# Mutating an antibody Fv against a Woesearchaeota ferredoxin

The target is ferredoxin from Candidatus Woesearchaeota.

Target sequence: MSDKIVDEKFAKWNGIDRLKIKWNPKIDTDKCIGCGMCVTSCGRDVFRFNYESRKAVVQKPYNCLVGCTSCESWCVAKAISFPDKEYVRDIIKKDGLAAKSVQEVNSNKSKYEVEK

Starting Fv, numbered sequentially along each chain: VH: DVQLQESGPSLVKPSQTLSLTCSVTGDSVTGGYWSWIRKFPGNRLEYMGYVASRERTFYNPSLKSRISITRDTSKNQYYLDLNSVTTEDTATYYCANQDADYWGQGTLVTVSA VL: DIVLTQSPATLSVTPGNSVSLSCRASQSVYVNLHWYQQKSHESPRLLIKFASTRDSGIPSRFSGSGSGTDFTLSINSVETEDFGMYFCQQDMDPSETFGGGTKLEIK

A model of the two together, with the target as the first chain:
Amino acid sequence: MSDKIVDEKFAKWNGIDRLKIKWNPKIDTDKCIGCGMCVTSCGRDVFRFNYESRKAVVQKPYNCLVGCTSCESWCVAKAISFPDKEYVRDIIKKDGLAAKSVQEVNSNKSKYEVEK
Amino acid sequence: DVQLQESGPSLVKPSQTLSLTCSVTGDSVTGGYWSWIRKFPGNRLEYMGYVASRERTFYNPSLKSRISITRDTSKNQYYLDLNSVTTEDTATYYCANQDADYWGQGTLVTVSA
Amino acid sequence: DIVLTQSPATLSVTPGNSVSLSCRASQSVYVNLHWYQQKSHESPRLLIKFASTRDSGIPSRFSGSGSGTDFTLSINSVETEDFGMYFCQQDMDPSETFGGGTKLEIK
Repeated sequence: MSDKIVDEKFAKWNGIDRLKIKWNPKIDTDKCIGCGMCVTSCGRDVFRFNYESRKAVVQKPYNCLVGCTSCESWCVAKAISFPDKEYVRDIIKKDGLAAKSVQEVNSNKSKYEVEK
Repeated sequence: DVQLQESGPSLVKPSQTLSLTCSVTGDSVTGGYWSWIRKFPGNRLEYMGYVASRERTFYNPSLKSRISITRDTSKNQYYLDLNSVTTEDTATYYCANQDADYWGQGTLVTVSA
Repeated sequence: DIVLTQSPATLSVTPGNSVSLSCRASQSVYVNLHWYQQKSHESPRLLIKFASTRDSGIPSRFSGSGSGTDFTLSINSVETEDFGMYFCQQDMDPSETFGGGTKLEIK
């Protein structure tokens, strides 16, 4: 059920329900040249390929890592769009995520310390 | 809570440009995709297009040479311009966010001489 | 374009009875199919996202099912506030499309 919408391992981002965060690519299929670069190179299974139209589609938009725009850079046809990254910074500020990260790092030295 | 509100003229003459503004409160237009959707007499809905970051757009192919969707992030607004309107463009125009879980109240635009 | 065909066009029901509304897509949209309600003089309201997930605040009498091409919206024990138009919508493709709607009316 939920695995069809978002993979369980991606269902939370910094403790926030991923479905509440409006971050995902969209593909303009008229511009898409069907090269499959986004399909084969995205490590989060966001894209699938339609073999009839020979175009990439966004099938699991919420598998996309919040703030990631790598596939936009790979798309030579400029068919991929995203929201502004400022939206992600606004969430980090609003939910105090930087302060939570400071606490986590300070409390878990053995986990995060530079390897010797 | 996110609120969207359309504004603009309710009457436009044929061959003119229909221009509408969507004012957004409770969220920033930098997040997600910002859409225009219209409802014709007879309850048919048509997705018109969106604007996103770096002014990337998608336009419904049926409108492509006539439509422009832009945004102004400093005013937290986005806009619809539809050129060369005819009576067939008479509709209620809605702005909506990504996933269309928030819609404006809608504004009826009549195109007549 | 992906065509969404809704049936029936009109559905008359006595409050308290249950109904099912159909939406068929001309090609697979996986689970990227959403349902909206629109009452007279109101904006559309999202009911069900991704075929089967109720939006926040939507009563449990609304449920959705299906994937691929065949989708159903079910309303168990219809209440008087449920009368109005119901639309399905797909966003698998940026050329998003809506069904023609089903009018739910009092019998």

All structures and binding outcomes here are computed predictions, with no measured affinities behind them.

## Heavy Y33V and light D93S

Heavy Y33, in CDR-H1, lay against target K26, S81, F82 and P83 and hydrogen-bonded to nearby backbone. Light D93, in CDR-L3, hydrogen-bonded to target T29. Replacing both sharply reduced predicted binding. No reliable complex emerged, perhaps because valine is too short to fill the ring's space.

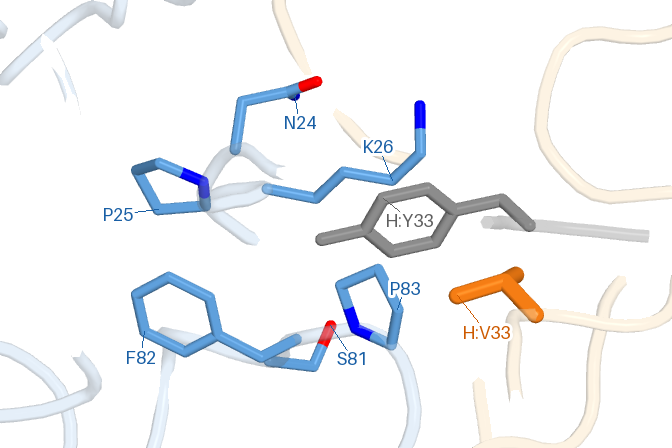
Heavy Y33V near target K26 and S81–P83, with the old side chain gray, the new one orange and target residues blue. Throughout, dashed lines are the polar contacts of just the one model drawn; only those that persist from model to model count as bonds in the text.

## Heavy T30V/Y33F

Heavy T30 met target D84 and shared a backbone hydrogen bond with it, while heavy Y33 offered both a ring and a hydroxyl. The calculation favored this variant, which became the working design. Valine preserved the D84 contacts, and phenylalanine kept the ring's packing without the hydrogen bonds, suggesting that the hydroxyl was dispensable.

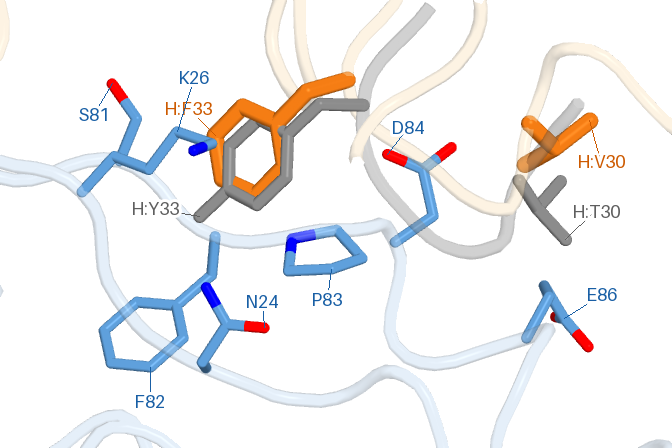
Heavy T30V/Y33F beside target K26, S81–P83 and D84.

## Heavy F33L and light Y30M

Heavy F33 covered target K26 and S81–P83, and light Y30, in CDR-L1, rested against target K4, Q59 and K60. The predicted effect was strongly negative. The binder could not be placed reliably; flexible aliphatic side chains may be poor substitutes for flat rings here.

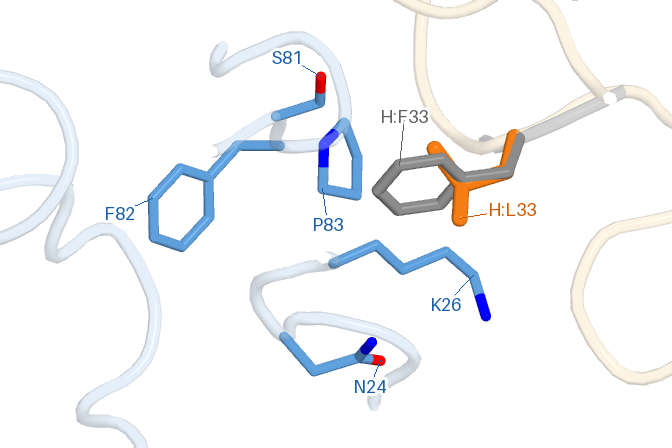
Heavy F33L overlaid on the earlier pose, near target K26 and S81–P83.

## Heavy V29I/Q98D

Heavy V29 had no consistent target contact, whereas heavy Q98, in CDR-H3, hydrogen-bonded to target N24. Predicted affinity decreased steeply, and the binding geometry was uncertain. Another acid beside heavy D99 and D101 may be unwelcome, though isoleucine could also have disturbed CDR-H1.

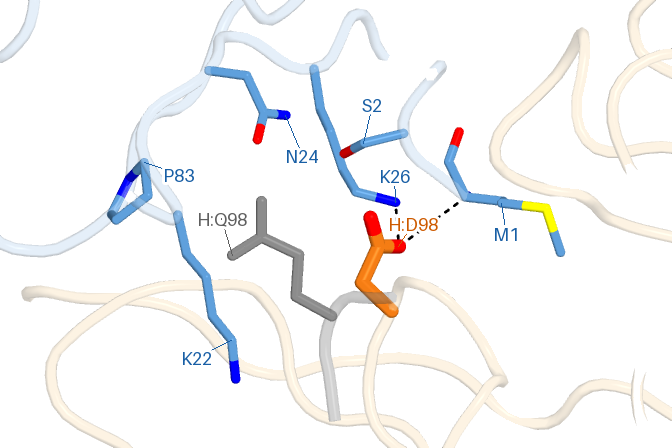
Heavy Q98D near target K22, N24 and K26.

## Heavy F33Y/N97Y and light N32L

Heavy F33 sat on its usual patch, heavy N97 grazed target K22, and light N32 hydrogen-bonded to the backbone of target V58 and Q59. This combination was strongly disfavored by the calculation and gave no dependable structure. The starting design had accommodated heavy Y33, so added bulk at heavy 97 or the loss of light N32's amide seems likelier to blame.

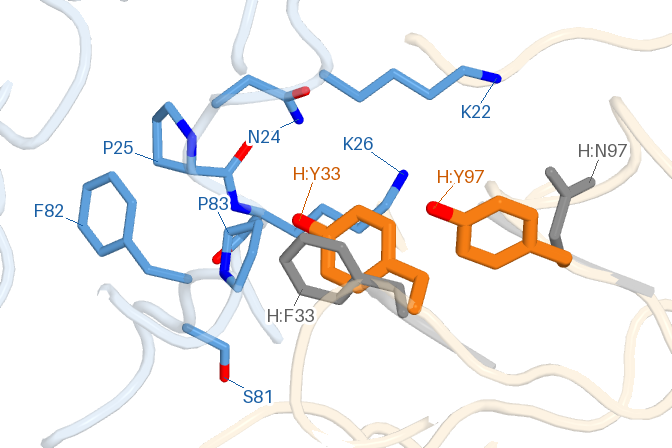
Heavy F33Y/N97Y overlaid on the earlier pose, near target K22, K26 and S81–P83.

## Heavy F58K and light Y30Q

Heavy F58, in CDR-H2, leaned on target D28, and light Y30 spanned target K4, Q59 and K60. Predicted binding was greatly reduced. Lysine formed salt bridges with target D28 and D30, but glutamine only brushed Q59, and heavy D99 lost its bridge to target K22. Exposed charge pairs apparently could not offset the losses.

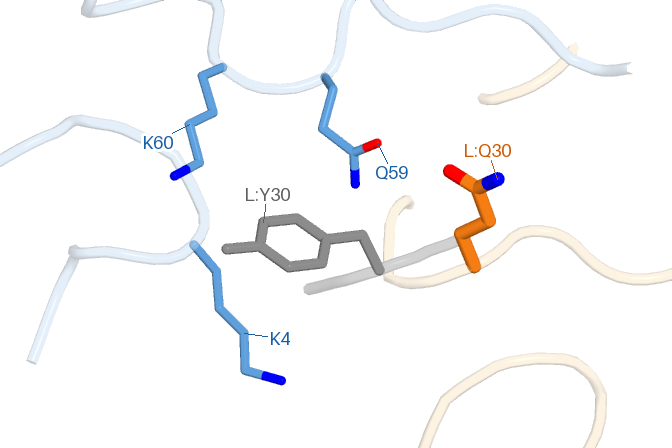
Light Y30Q beside target K4, Q59 and K60.

## Heavy Q98D and light Y30F

This variant replaced heavy Q98, the partner of target N24, and removed light Y30's hydroxyl near target K4, Q59 and K60. It was predicted to weaken binding severely, and no trustworthy pose resulted. Heavy Q98D had now appeared in both this collapse and an earlier one, so the hydroxyl's importance remained unclear.

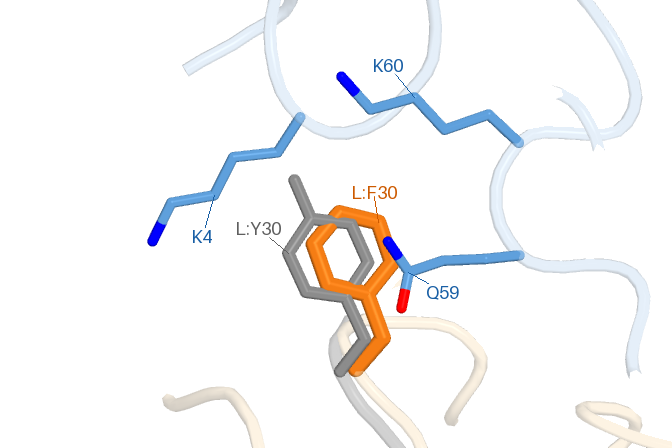
Light Y30F overlaid on the earlier pose, near target K4, Q59 and K60.

## Heavy F33L/Y50K

Heavy F33 and heavy Y50, in CDR-H2, both touched target K26. Exchanging them lowered predicted affinity drastically and left the complex unresolved. Besides stripping away the rings, the pair probably put a repelling positive charge near that lysine.

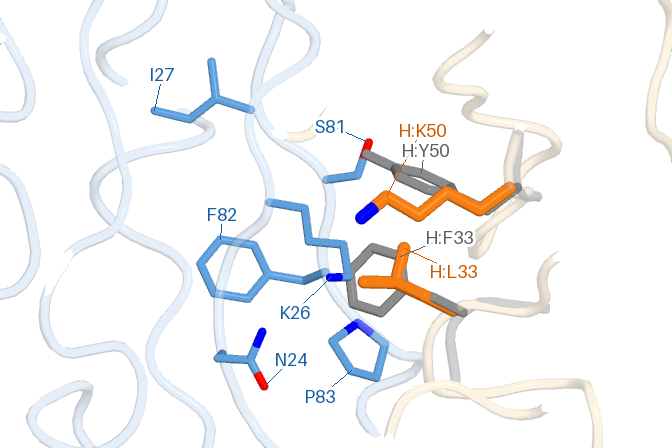
Heavy F33L/Y50K overlaid on the earlier pose, near target K26, I27 and S81–P83.

## Heavy G31A/Y50M and light Y30Q

Heavy G31 skimmed target P83 and Y87, heavy Y50 met target K26, and light Y30 covered target K4, Q59 and K60. The calculation heavily disfavored the variant, finding no convincing placement. Lost aromatic surface on both chains is a plausible cause.

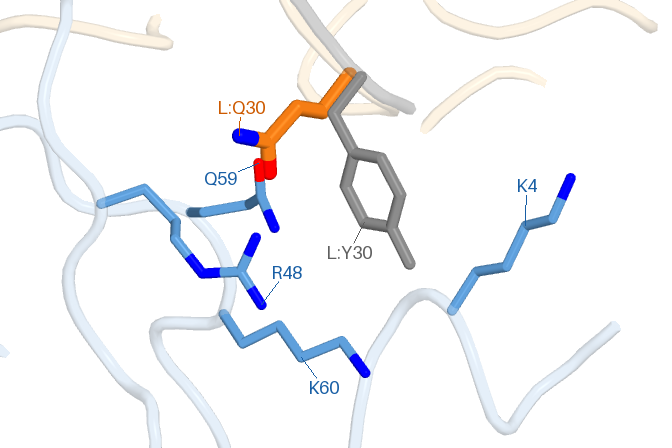
Light Y30Q overlaid on the earlier pose, near target K4, Q59 and K60.

## Heavy F58R and light F50N

Heavy F58 contacted target D28, while light F50, in CDR-L2, nestled against target I5, P61 and Y62. The predicted effect was large and negative. Arginine formed a salt bridge with D28, but asparagine retained only I5, and other light-chain contacts with target Q59 and K60 disappeared. A small amide likely covers this hydrophobic patch poorly.

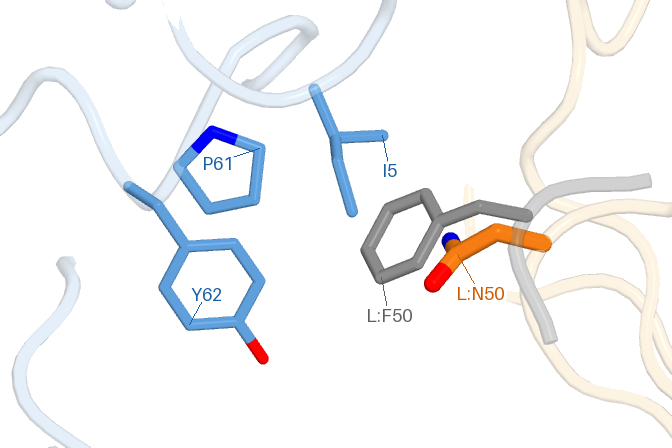
Light F50N beside target I5, P61 and Y62.

## Light F50R/D93N

Light F50 occupied the target's I5/P61/Y62 patch, and light D93 was by now only marginally touching target T29. Predicted binding fell sharply. Without a credible structure the cause is uncertain, but a charged arginine seems ill suited to that nonpolar surface.

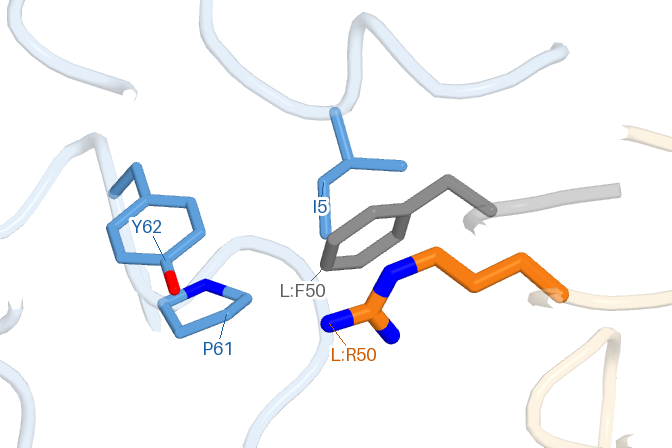
Light F50R near target I5, P61 and Y62.

## Heavy S28R and light T53L

Heavy S28, in CDR-H1, made no lasting contact, and light T53, in CDR-L2, just reached target I5. Predicted affinity increased, making this the working design. Arginine formed a salt bridge with target D90 and leucine settled against I5, although heavy D99 lost its bridge to target K22. Either mutation may have helped by adding matching chemistry at the rim while sparing the rings.

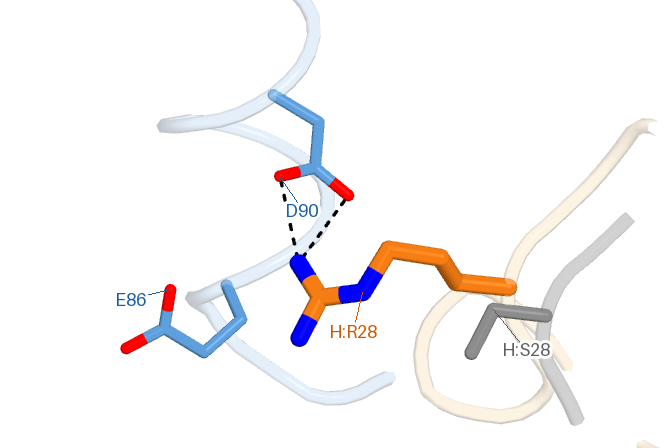
Heavy S28R near target E86 and D90.

## Heavy R28S and light M92G/P94L

Heavy R28 paired with target D90. In CDR-L3, light M92 touched target V57 and Q59, and light P94 lay along target I27–T29. The variant was predicted to weaken binding. Serine and glycine held no regular contacts, and leucine only grazed T29. Losing the salt bridge, packing or proline's rigidity could each have contributed.

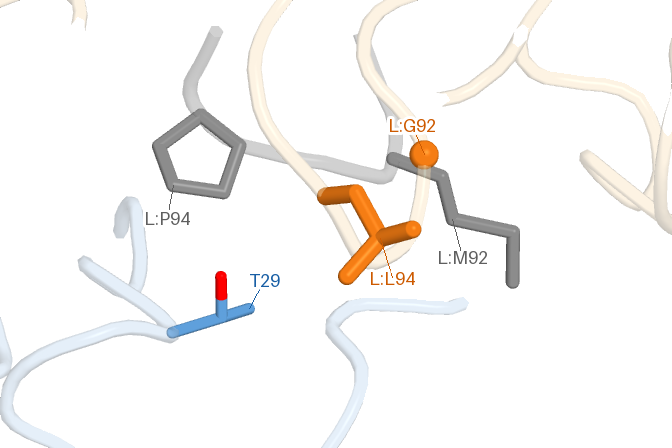
Light M92G/P94L near target T29, with the old binder overlaid on the new pose.

## Heavy G31S/D101E and light P94V

Heavy G31 lightly touched target P83 and Y87, heavy D101 formed a salt bridge with target K22, and light P94 followed target I27–T29. Predicted binding was reduced. Serine engaged Y87, glutamate kept the bridge, and valine shifted to target K26–D28. Hydrogen bonds from heavy D99 to target Y62 and light N32 to target Q59 vanished, hinting at an unfavorable repositioning.

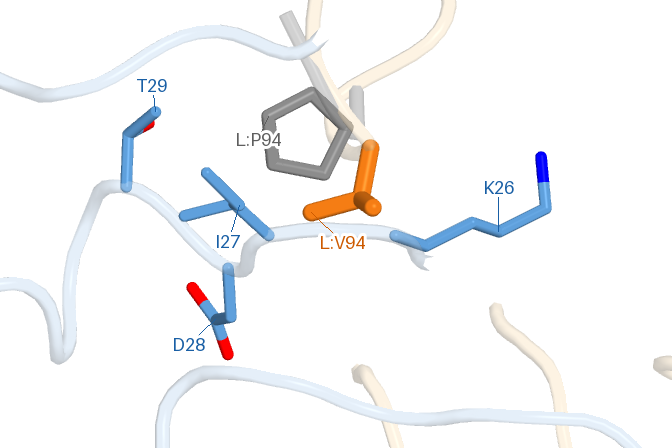
Light P94V beside target K26, I27, D28 and T29.

## Heavy G31S and light M92L/P94V

Heavy G31 again started near target P83 and Y87, light M92 against target V57 and Q59, and light P94 along target I27–T29. Here predicted affinity decreased greatly. Serine reached Y87 and valine gained a backbone hydrogen bond with I27, yet the same Y62 and Q59 bonds broke. Leucine scarcely met target V57 and V58, so branching at light 92 may have deepened the loss.

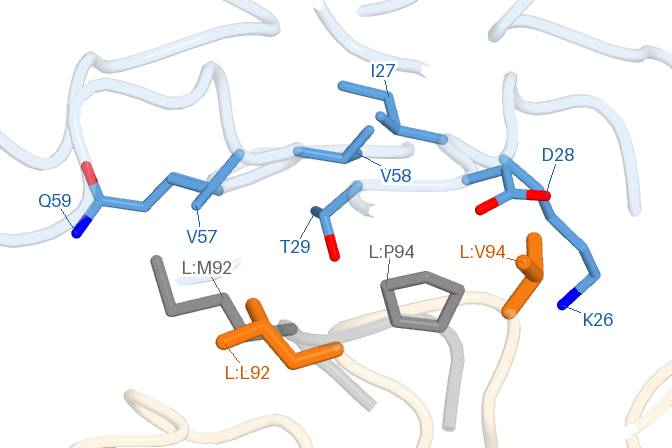
Light M92L/P94V near target K26–T29 and V57–Q59.

## Heavy F33M and light Y30Q

Heavy F33 contacted target K26 and S81–P83, and light Y30 contacted target K4 and Q59. The calculation strongly disfavored replacing them. Methionine lost S81, glutamine traded its packing for a hydrogen bond to Q59, and heavy Y50 lost target K26. The rings may also help hold neighboring contacts in place.

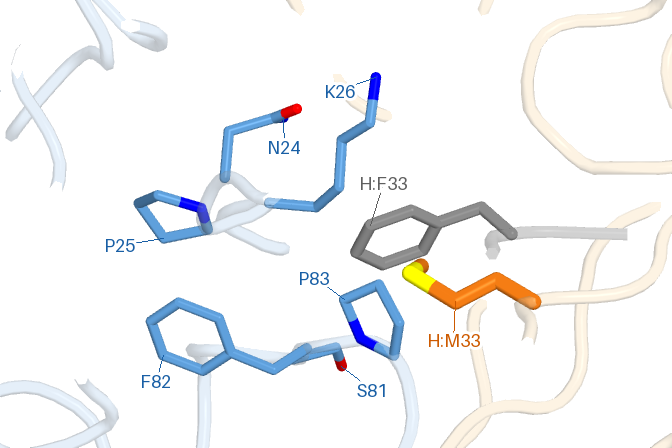
Heavy F33M near target K26 and S81–P83.

## Heavy G31S/Q98N and light D93Y

Heavy G31 brushed target P83 and Y87, heavy Q98 touched target K22 and hydrogen-bonded to N24, and light D93 hardly reached target T29. Predicted binding improved, and this became the working design. Tyrosine hydrogen-bonded to target N50 and took over V57 from light M92. Serine met Y87, while asparagine merely grazed target K26. The tyrosine is an appealing explanation, but was never tested alone.

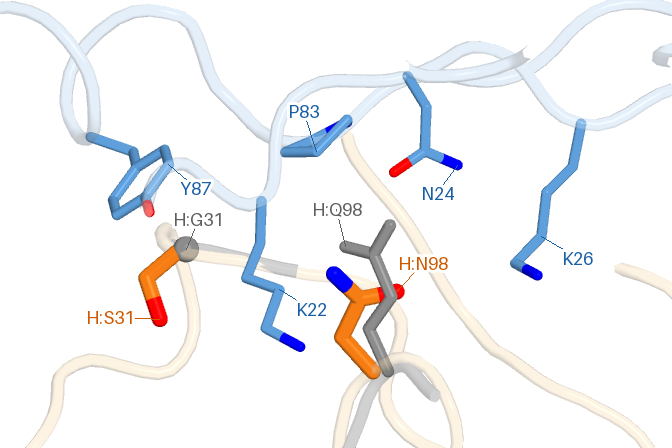
Heavy G31S/Q98N near target K22, N24, K26, P83 and Y87.

## What the predictions favor against this ferredoxin

The best design carried heavy S28R/T30V/G31S/Y33F/Q98N and light T53L/D93Y. It had a confidently modelled interface and far better predicted binding than the start.

Final sequence: VH: DVQLQESGPSLVKPSQTLSLTCSVTGDRVVSGFWSWIRKFPGNRLEYMGYVASRERTFYNPSLKSRISITRDTSKNQYYLDLNSVTTEDTATYYCANNDADYWGQGTLVTVSA VL: DIVLTQSPATLSVTPGNSVSLSCRASQSVYVNLHWYQQKSHESPRLLIKFASLRDSGIPSRFSGSGSGTDFTLSINSVETEDFGMYFCQQDMYPSETFGGGTKLEIK

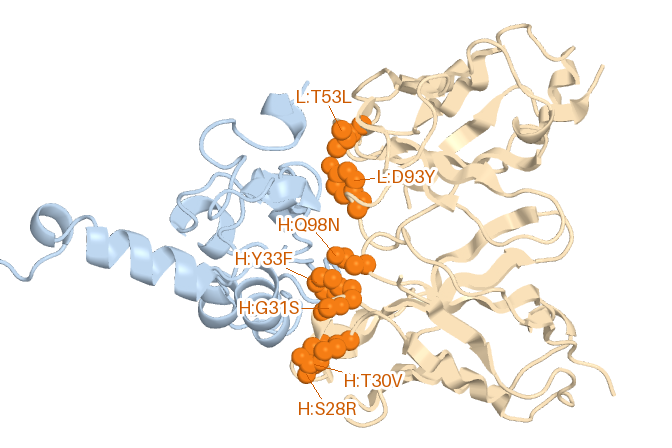
The final complex, with the target pale blue, the binder pale orange and side chains that differ from the start as orange spheres.

The predictions favored aromatic rings at heavy 33 and 50 around target K26, heavy 58 against target D28, light 30 over target K4, Q59 and K60, and light 50 on target I5, P61 and Y62. Every variant that gave one up did much worse, even with new salt bridges, though mutations always came in combination.

Complementary charges surrounded these rings: heavy R28 faced target E86 and D90, heavy R54 and R56 faced target E72, heavy R71 faced target D84, and heavy D101 and light E96 met target K22 and K26, respectively.

The calculations also favored keeping light N32's amide, M92's unbranched chain and P94's proline, with tyrosine at light 93 and a neutral amide, rather than aspartate, at heavy 98. Overall, they supported preserving the rings and extending contacts at the edges.